# Mutating a nanobody against 6-carboxy-5,6,7,8-tetrahydropterin synthase

The target, 6-carboxy-5,6,7,8-tetrahydropterin synthase from the PVC group (possibly one domain of it): MLTVSKQCQFDAAHVLTRHEGQCRNLHGHTYRVIVEVAEAEEGSDMVIDFKDLKQVIREVILDRFDHAFIYNEASESECEIAAVIAKHGMKSAGLPFRSTAENLARHFYDALATRVNVVAVKVFETPESCAEYRRDAGGRP

The starting nanobody: QVQLQESGGGLVQPGGSLRLSCAASGSVSSINQMGWYRQPPGKQREWVATISYYGGTYYADSVKGRFAISRDNAKNTVYLQMNDLKPEDTAVYYCNAYVGNELSWGQGTQVTVSS

Predicted starting complex, target first:
């Protein structure tokens, strides 16, 4: 299967409530995201124009999450923080789940799948560690 | 760029209701959170309510229980239902939206609550 990949970065803050380690404190990352896309039609010699993929990534990921406070809308304490951020007109990005790298990778995959033939999404919170959400075998996303 | 246009303002008696609308046009695929602010006569603009992309809502203490923010993503429109209006709610009401990392503002709609 012919694929191409494109990377992006964004800066965001979050907190993992009920976490036993350092992530229970509000903190930030420069997230790196790698998006892998396959050909739209099987047997095509071309997958997607990198300019078009860049635009989709911008709309789906960067515009929503860059310089935002990412929070779990199911968490009362995270919502209290988000309310203060909203009061001051600052950018936030609410999600229906904890903002772990694993959940972000799945979320980005699902959002991208409506736009492109996405195969996998990797999310790095640090240069050394990533979570990957990959297409189930035998299925297009 | 996104353009925002408020509507639904007017004169209402204390205890009455109004519904404000703010329609977005232009590059609407980049719209993230949207909000309502107001500027009372002679005062600084103050936050009223915010709605996240997925529908989470947040309110200033002065309007909790009386105002409700909602959005229709298919129409790229945010609403503010204002109930039990009081004279202190008199202000120019502005909507805003994050488009990428930039705030875009509407031009405002006047709400006057008077006997």
């Amino acid at each position: 299967m012919l694929t191409v990949s494109k990377q992006c970065q964004f800066d965001a803050a979050h907190v993992l409530t009920r976490h036993e380690g350092q992530c229970r404190n509000l903190h930030g990352h420069t997230y790196r995201v790698i998006v892998e896309v396959a050909e739209a039609e099987e047997g095509s010699d071309m997958v997607i124009d990198f300019k078009d993929l860049k635009q989709v990534i911008r709309e789906v990921i960067l515009d929503r999450f860059d310089h935002a406070f990412i929070y779990n809308e199911a968490s009362e304490s995270e919502c209290e923080i988000a309310a203060v951020i909203a009061k001051h007109g600052m950018k936030s990005a609410g999600l229906p789940f904890r903002s772990t790298a694993e959940n972000l990778a799945r979320h980005f995959y699902d959002a991208l799948a409506t736009r492109v033939n996405v195969v996998a999404v990797k999310v790095f919170e640090t240069p050394e560690s990533c979570a990957e959400y990959r297409r189930d075998a035998g299925g297009r996303p | 760029q996104v353009q925002l246009q408020e509507s639904g303002g007017g004169l209402v008696q204390p205890g009455g209701s109004l519904r404000l609308s703010c329609a977005a046009s232009g590059s609407v695929s980049s719209i993230n959170q949207m909000g309502w602010y107001r500027q009372p006569p002679g005062k600084q603009r103050e936050w009223v309510a915010t709605i996240s992309y997925y529908g989470g809502t947040y309110y200033a203490d002065s309007v909790k229980g009386r105002f409700a923010i909602s959005r229709d993503n298919a129409k790229n429109t945010v609403y503010l239902q204002m109930n039990d209006l009081k004279p202190e709610d008199t202000a120019v009401y502005y909507c805003n939206a994050y488009v990428g990392n930039e705030l875009s503002w509407g031009q405002g709609t006047q709400v006057t609550v008077s006997s």

The target site includes a strand running through Ser92, Ala93 and Gly94, with Tyr71 and Glu73 nearby. A helical surface bearing Cys79, Ala82 and Ala86 flanks it, as does a charged patch around Asp63 and Arg64.

All structures and outcomes here are computed, not measured. Both chains are numbered sequentially, without an antibody numbering scheme. Mutations are always in the nanobody, and each trial is compared with the baseline, the best design so far.

## Trial 1: Y53T/Y98R

In CDR2, Tyr53 hydrogen-bonds to target Arg64; in CDR3, Tyr98 lies against target Met90 and Lys91. Predicted affinity decreases, so the starting design remains the baseline. Thr53 loses the hydrogen bond, and Arg98 gives up Met90 while placing a cation beside Lys91. Either change could be responsible.

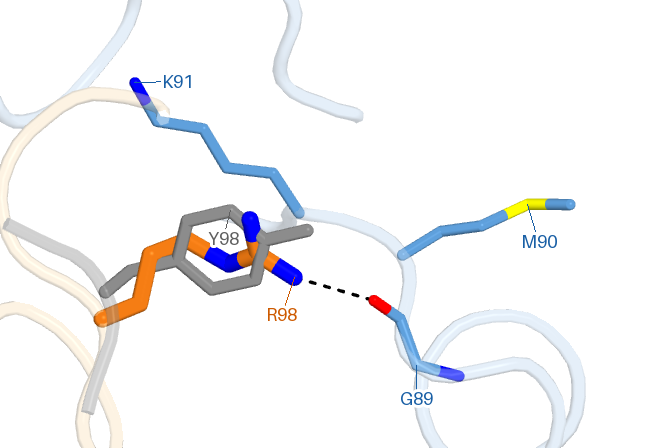
Y98R near target Gly89, Met90 and Lys91, with the old side chain gray, the new one orange and target residues blue. Dashes in these pictures mark polar contacts in a single prediction; only those that persist from model to model count as bonds in the text.

## Trial 2: E102R

Glu102 in CDR3 has no lasting contact with the target. Predicted affinity is essentially unchanged, and the baseline stands. Arg102 finds no partner either, which probably explains why reversing the charge matters so little.

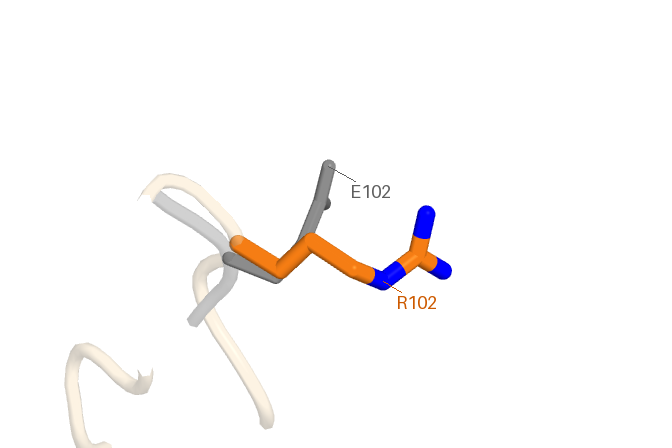
E102R, with no target residue close enough to draw.

## Trial 3: Q33D/Y98W

Gln33 in CDR1 hydrogen-bonds to target Ser92 and the Met90 backbone, while Tyr98 rests on target Met90 and Lys91. The double mutant is expected to be a stronger binder and becomes the baseline. Asp33 hydrogen-bonds to target Tyr71, Ser92 and the Gly94 backbone, and Trp98 preserves the tyrosine's contacts. The new polar network is a plausible cause, although neither mutation is tested alone.

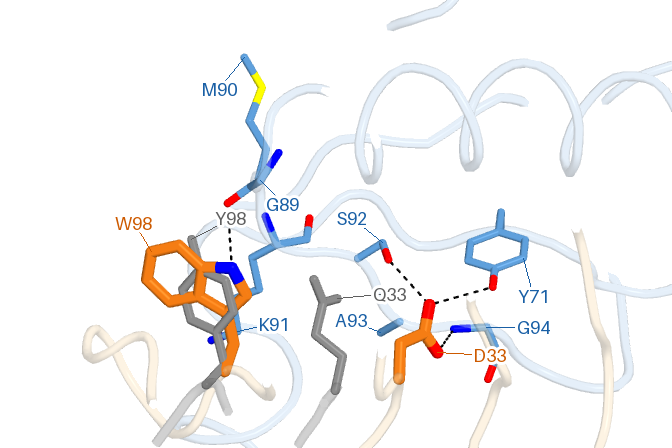
Q33D/Y98W with target Tyr71 and Gly89 through Gly94.

## Trial 4: S52P

Ser52 in CDR2 hydrogen-bonds to target Glu73 and sits against Gly94. The calculation disfavors proline, and it is discarded. Pro52 only grazes target Ser92. It has no hydroxyl to offer Glu73, and a new backbone bond from nanobody Gly55 apparently fails to compensate.

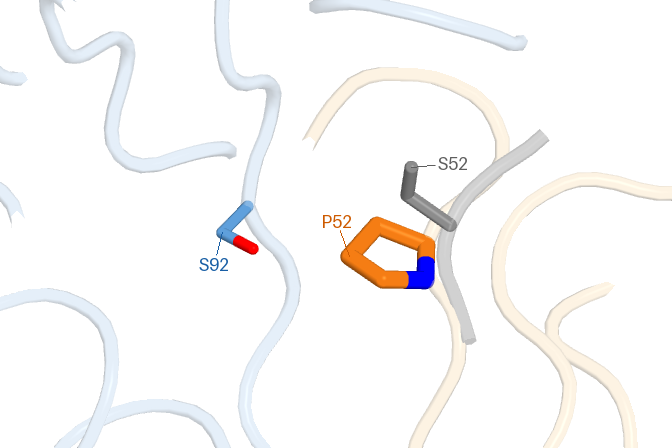
S52P near target Ser92, with the old binder superimposed on the new pose.

## Trial 5: Y58L

Tyr58 in CDR2 hydrogen-bonds to target Tyr71 and covers Ala82 and Ala83. Predicted affinity increases, and Y58L joins the baseline. Leu58 nestles against target Tyr71, Cys79 and Ala82, while nanobody Asn32 gains a bond to the target Gly94 backbone. A compact aliphatic group may fit this largely nonpolar patch well enough to outweigh the lost tyrosine hydrogen bond.

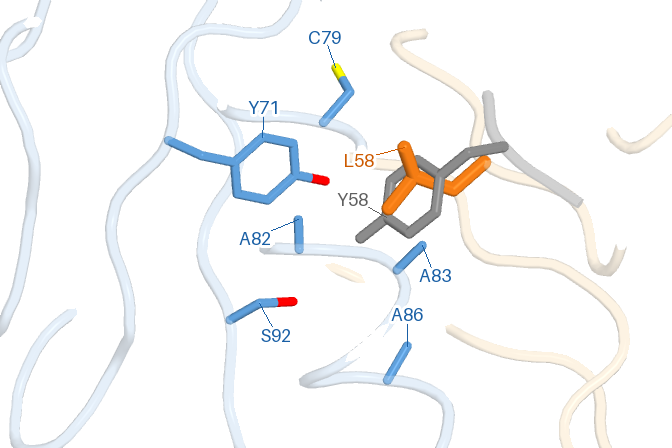
Y58L among target Tyr71, Cys79, Ala82, Ala83, Ala86 and Ser92.

## Trial 6: S30R/N32R

In CDR1, Ser30 hydrogen-bonds to target Asp63, and Asn32 to the target Gly94 backbone. Predicted affinity decreases sharply, and the pair is dropped. Arg30 forms a salt bridge with Asp63 but approaches the like charge of target Arg58. Arg32 leaves the strand, and nanobody Asp33 loses its bonds to target Tyr71 and Ser92. The long side chains probably disrupt the loop's fit.

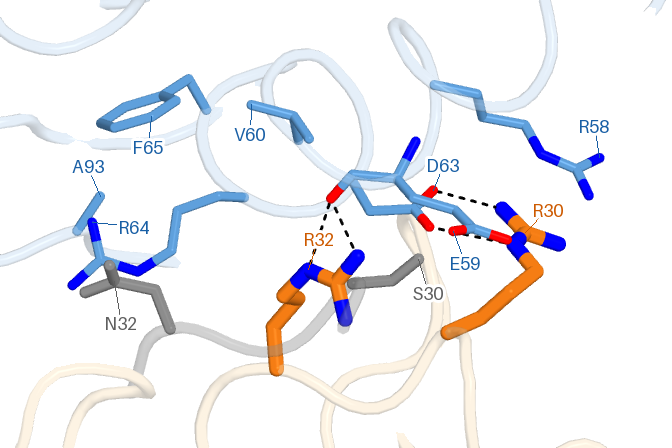
S30R/N32R near target Arg58, Glu59, Asp63, Arg64 and Ala93.

## Trial 7: S29E/D33H

Ser29 in CDR1 hydrogen-bonds to target Glu59, and Asp33 to target Tyr71, Ser92 and Gly94. This variant is expected to be a weaker binder and is set aside. Glu29 scarcely reaches Glu59, and His33 merely leans on Ser92. Both positions lose hydrogen bonds, so either may contribute.

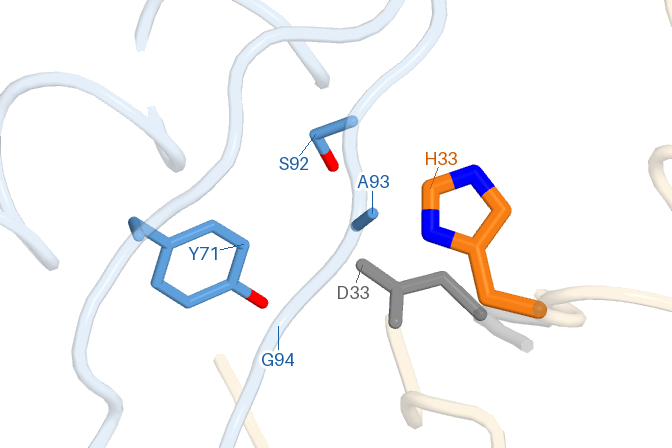
D33H with target Tyr71, Ser92, Ala93 and Gly94.

## Trial 8: G56L

Gly56 in CDR2 hydrogen-bonds through its backbone to target Glu73. The mutation is computed to be unfavorable, and glycine stays. Leu56 touches target Tyr71, Glu73 and Cys79, but the backbone bond disappears, as does contact between nanobody Tyr54 and target His107. The added nonpolar bulk seems not to repay these losses.

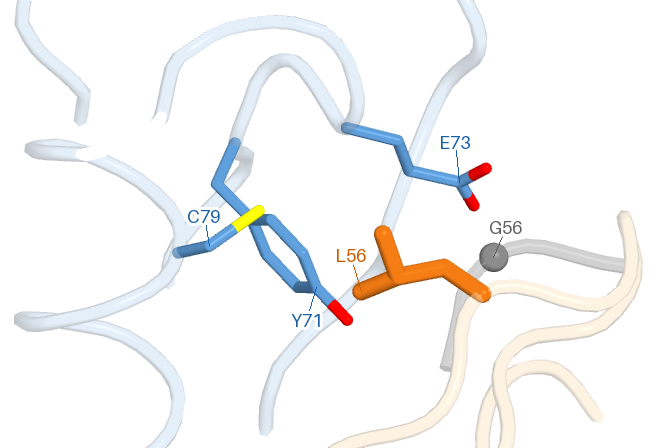
G56L beside target Tyr71, Glu73 and Cys79.

## Trial 9: D33E/G100A

Asp33 bridges target Tyr71 and the strand, while the backbone of Gly100 in CDR3 bonds to target Asp63 and Lys91. The pair is disfavored by the calculation and is not kept. Glu33 retains the Gly94 bond but loses those to Tyr71 and Ser92, and Ala100 loses the bond to Asp63. Glutamate may be too long despite its matching charge, though the alanine could also be at fault.

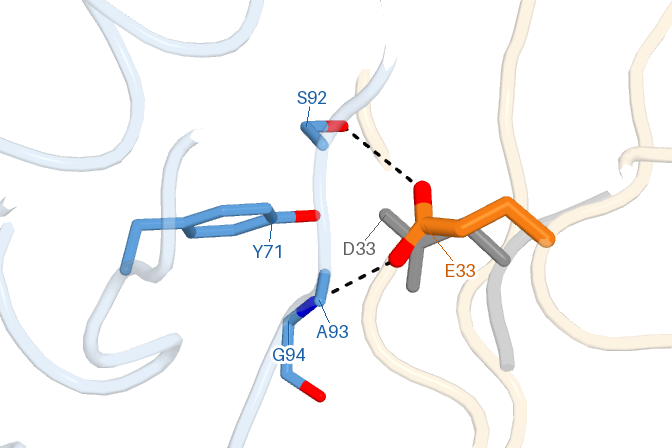
D33E against target Tyr71, Ser92, Ala93 and Gly94.

## Trial 10: D33L

This mutation alone replaces Asp33, the partner of target Tyr71, Ser92 and Gly94. Predicted affinity decreases, so aspartate is retained. Leu33 touches only Ser92 and makes no hydrogen bonds. Because leucine resembles aspartate in shape, the comparison suggests that the polar group is what matters.

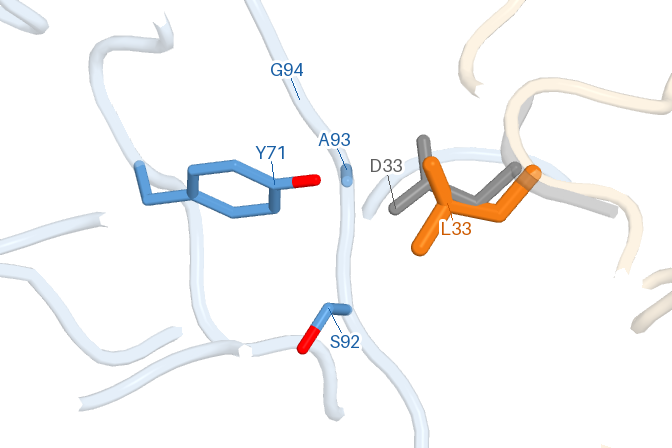
D33L with target Tyr71, Ser92, Ala93 and Gly94.

## Trial 11: G56K

Gly56, whose backbone bonds to target Glu73, now becomes lysine. Predicted affinity stays about level, and the baseline is unchanged. Lys56 loses that bond and lies along target Glu73 and Cys79 without forming a salt bridge. A flexible cation may suit this acidic neighbor better than leucine does.

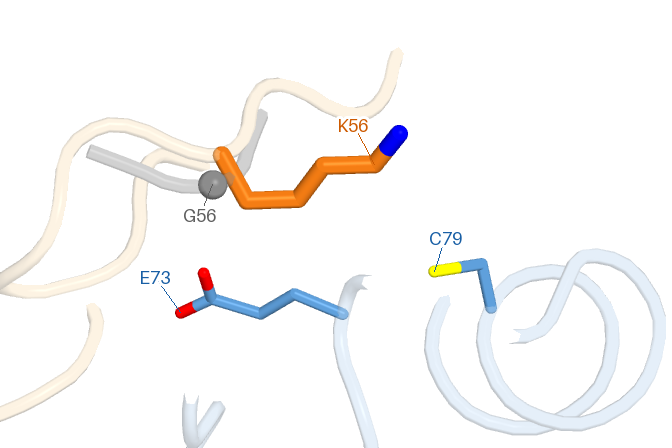
G56K beside target Glu73 and Cys79.

## Trial 12: S52R

Ser52 sits against target Gly94 and hydrogen-bonds to Glu73. The arginine variant is expected to be a much weaker binder and is discarded. Instead of pairing with Glu73, Arg52 contacts target Tyr71 and bonds to Ser92, while several CDR1 contacts vanish. As with proline, the serine's interactions are lost, and arginine's bulk probably adds crowding.

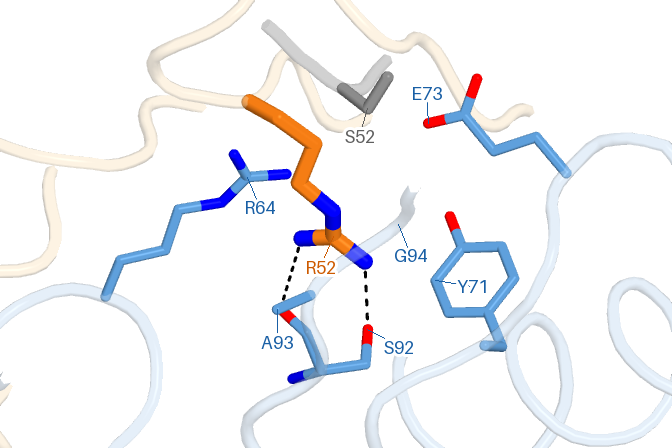
S52R among target Arg64, Tyr71, Glu73 and Ser92 through Gly94.

## Trial 13: I31E/N101H

Ile31 in CDR1 only brushes target Arg64, and Asn101 in CDR3 does the same with target Asp66 and His67. The combination is computed to be unfavorable and is dropped. Glu31 remains peripheral, while His101 bonds to Asp66 and nanobody Asp33 gains a salt bridge with Arg64. Nanobody Ser29 and Ser30 lose contacts, but the interface changes do not clearly explain the result.

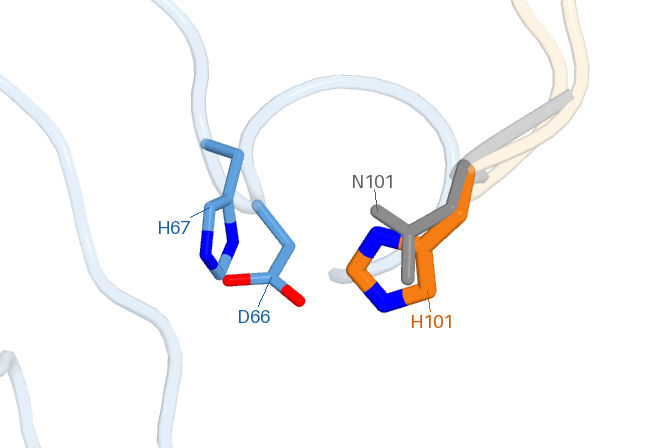
N101H next to target Asp66 and His67.

## Trial 14: S29E/S30H

Ser29 and Ser30 hydrogen-bond to target Glu59 and Asp63, respectively. Predicted affinity decreases, and both serines stay. His30 keeps the Asp63 bond, but Glu29 puts a negative charge near Glu59, and nanobody Asp33 loses its bond to target Tyr71. Repulsion may contribute, although S29E is never tested alone.

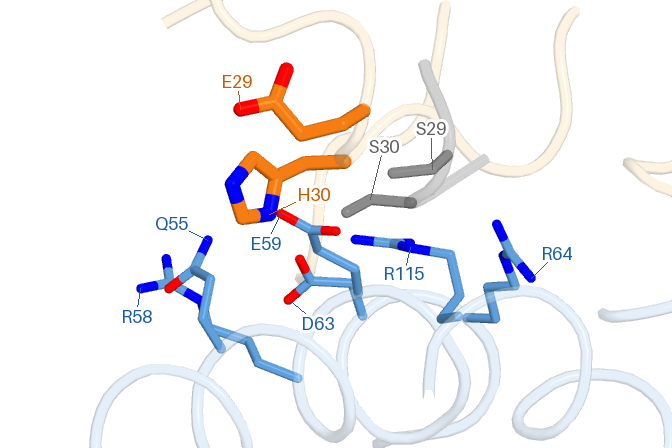
S29E/S30H near target Arg58, Glu59, Asp63 and Arg64.

## Trial 15: S52K/G100D

Ser52 bonds to target Glu73, and the Gly100 backbone to target Asp63 and Lys91. The calculation strongly disfavors the pair, and the baseline stands. No reliable pose emerges, so new contacts cannot be assigned. Crowding by Lys52 would agree with the arginine result, but Asp100 might also repel Asp63.

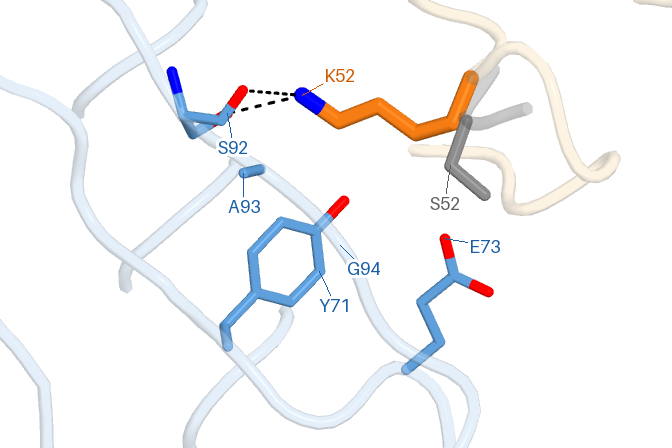
S52K with target Tyr71, Glu73 and Ser92 through Gly94.

## Trial 16: I31Y/D33I

Ile31 makes marginal contact with target Arg64, whereas Asp33 bonds to target Tyr71 and the strand. The variant is expected to be a weaker binder and is not carried forward. Neither new residue holds a persistent contact. Loss of the aspartate's hydrogen bonds could suffice, as D33L suggests.

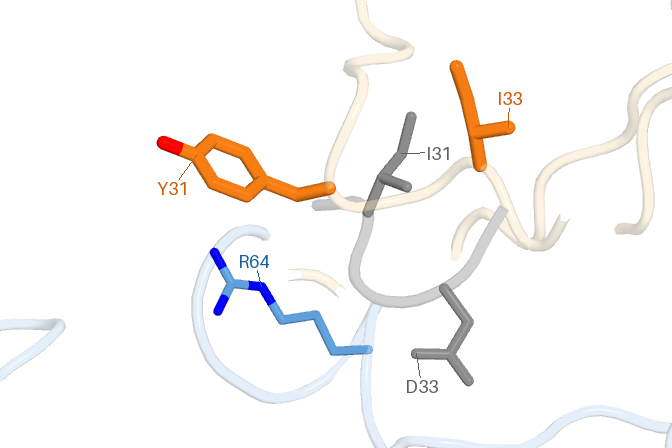
I31Y/D33I near target Arg64, with the old binder superimposed on the new pose.

## Trial 17: Y54D/L58F

Tyr54 in CDR2 lies on target Leu95 and Pro96 and hydrogen-bonds to His107; Leu58 contacts target Tyr71, Cys79 and Ala82. Predicted affinity decreases greatly, and neither mutation is kept. Asp54 gains a salt bridge with target Arg64 but abandons the tyrosine's contacts and approaches the like charge of Glu73. Phe58 trades Cys79 for Ala83, resembling the earlier tyrosine. Both changes may contribute.

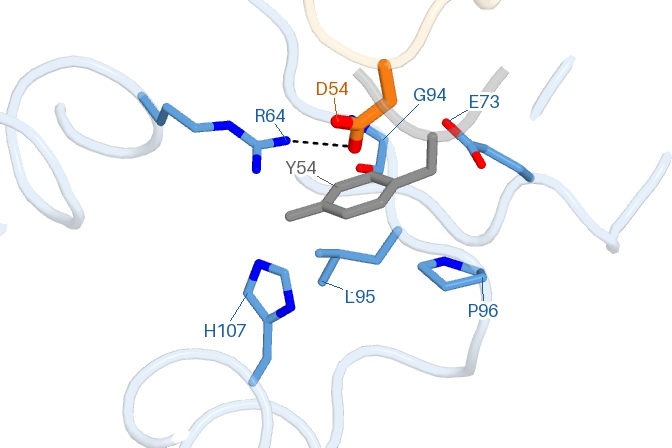
Y54D among target Arg64, Glu73, Gly94, Leu95, Pro96 and His107.

## The final design

The best design, from trial 5, carries Q33D/Y58L/Y98W. It has a confidently modelled interface and is expected to be a much stronger binder than the starting nanobody.

Final sequence: QVQLQESGGGLVQPGGSLRLSCAASGSVSSINDMGWYRQPPGKQREWVATISYYGGTLYADSVKGRFAISRDNAKNTVYLQMNDLKPEDTAVYYCNAWVGNELSWGQGTQVTVSS

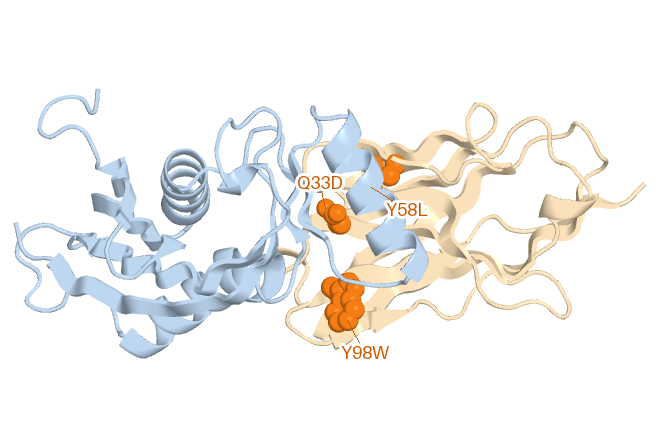
The final complex, with the target pale blue, the nanobody pale orange and side chains that differ from the start as orange spheres.

## What this target wants

The predictions favor short polar side chains along the target strand: nanobody Asp33 for target Tyr71, Ser92 and Gly94, and nanobody Ser52 for target Glu73. They favor leucine over tyrosine at position 58, facing target Tyr71, Cys79 and Ala82.

Evidence elsewhere is less direct because mutations come in pairs. The favored design has aromatic side chains at 54, against target Leu95, Pro96 and His107, and at 98, against target Met90 and Lys91. Its small residues at 29, 30, 32 and 100 hydrogen-bond to the charged patch and the strand. Framework Tyr37 and Trp47 also meet the helix around target Ala86, but are untested.

The calculations advise against a nonpolar residue at 33, proline or a long cation at 52, and leucine at 56. They also suggest caution with bulky CDR1 substitutions and with charges placed near like charges, since a new salt bridge does not by itself ensure higher predicted affinity.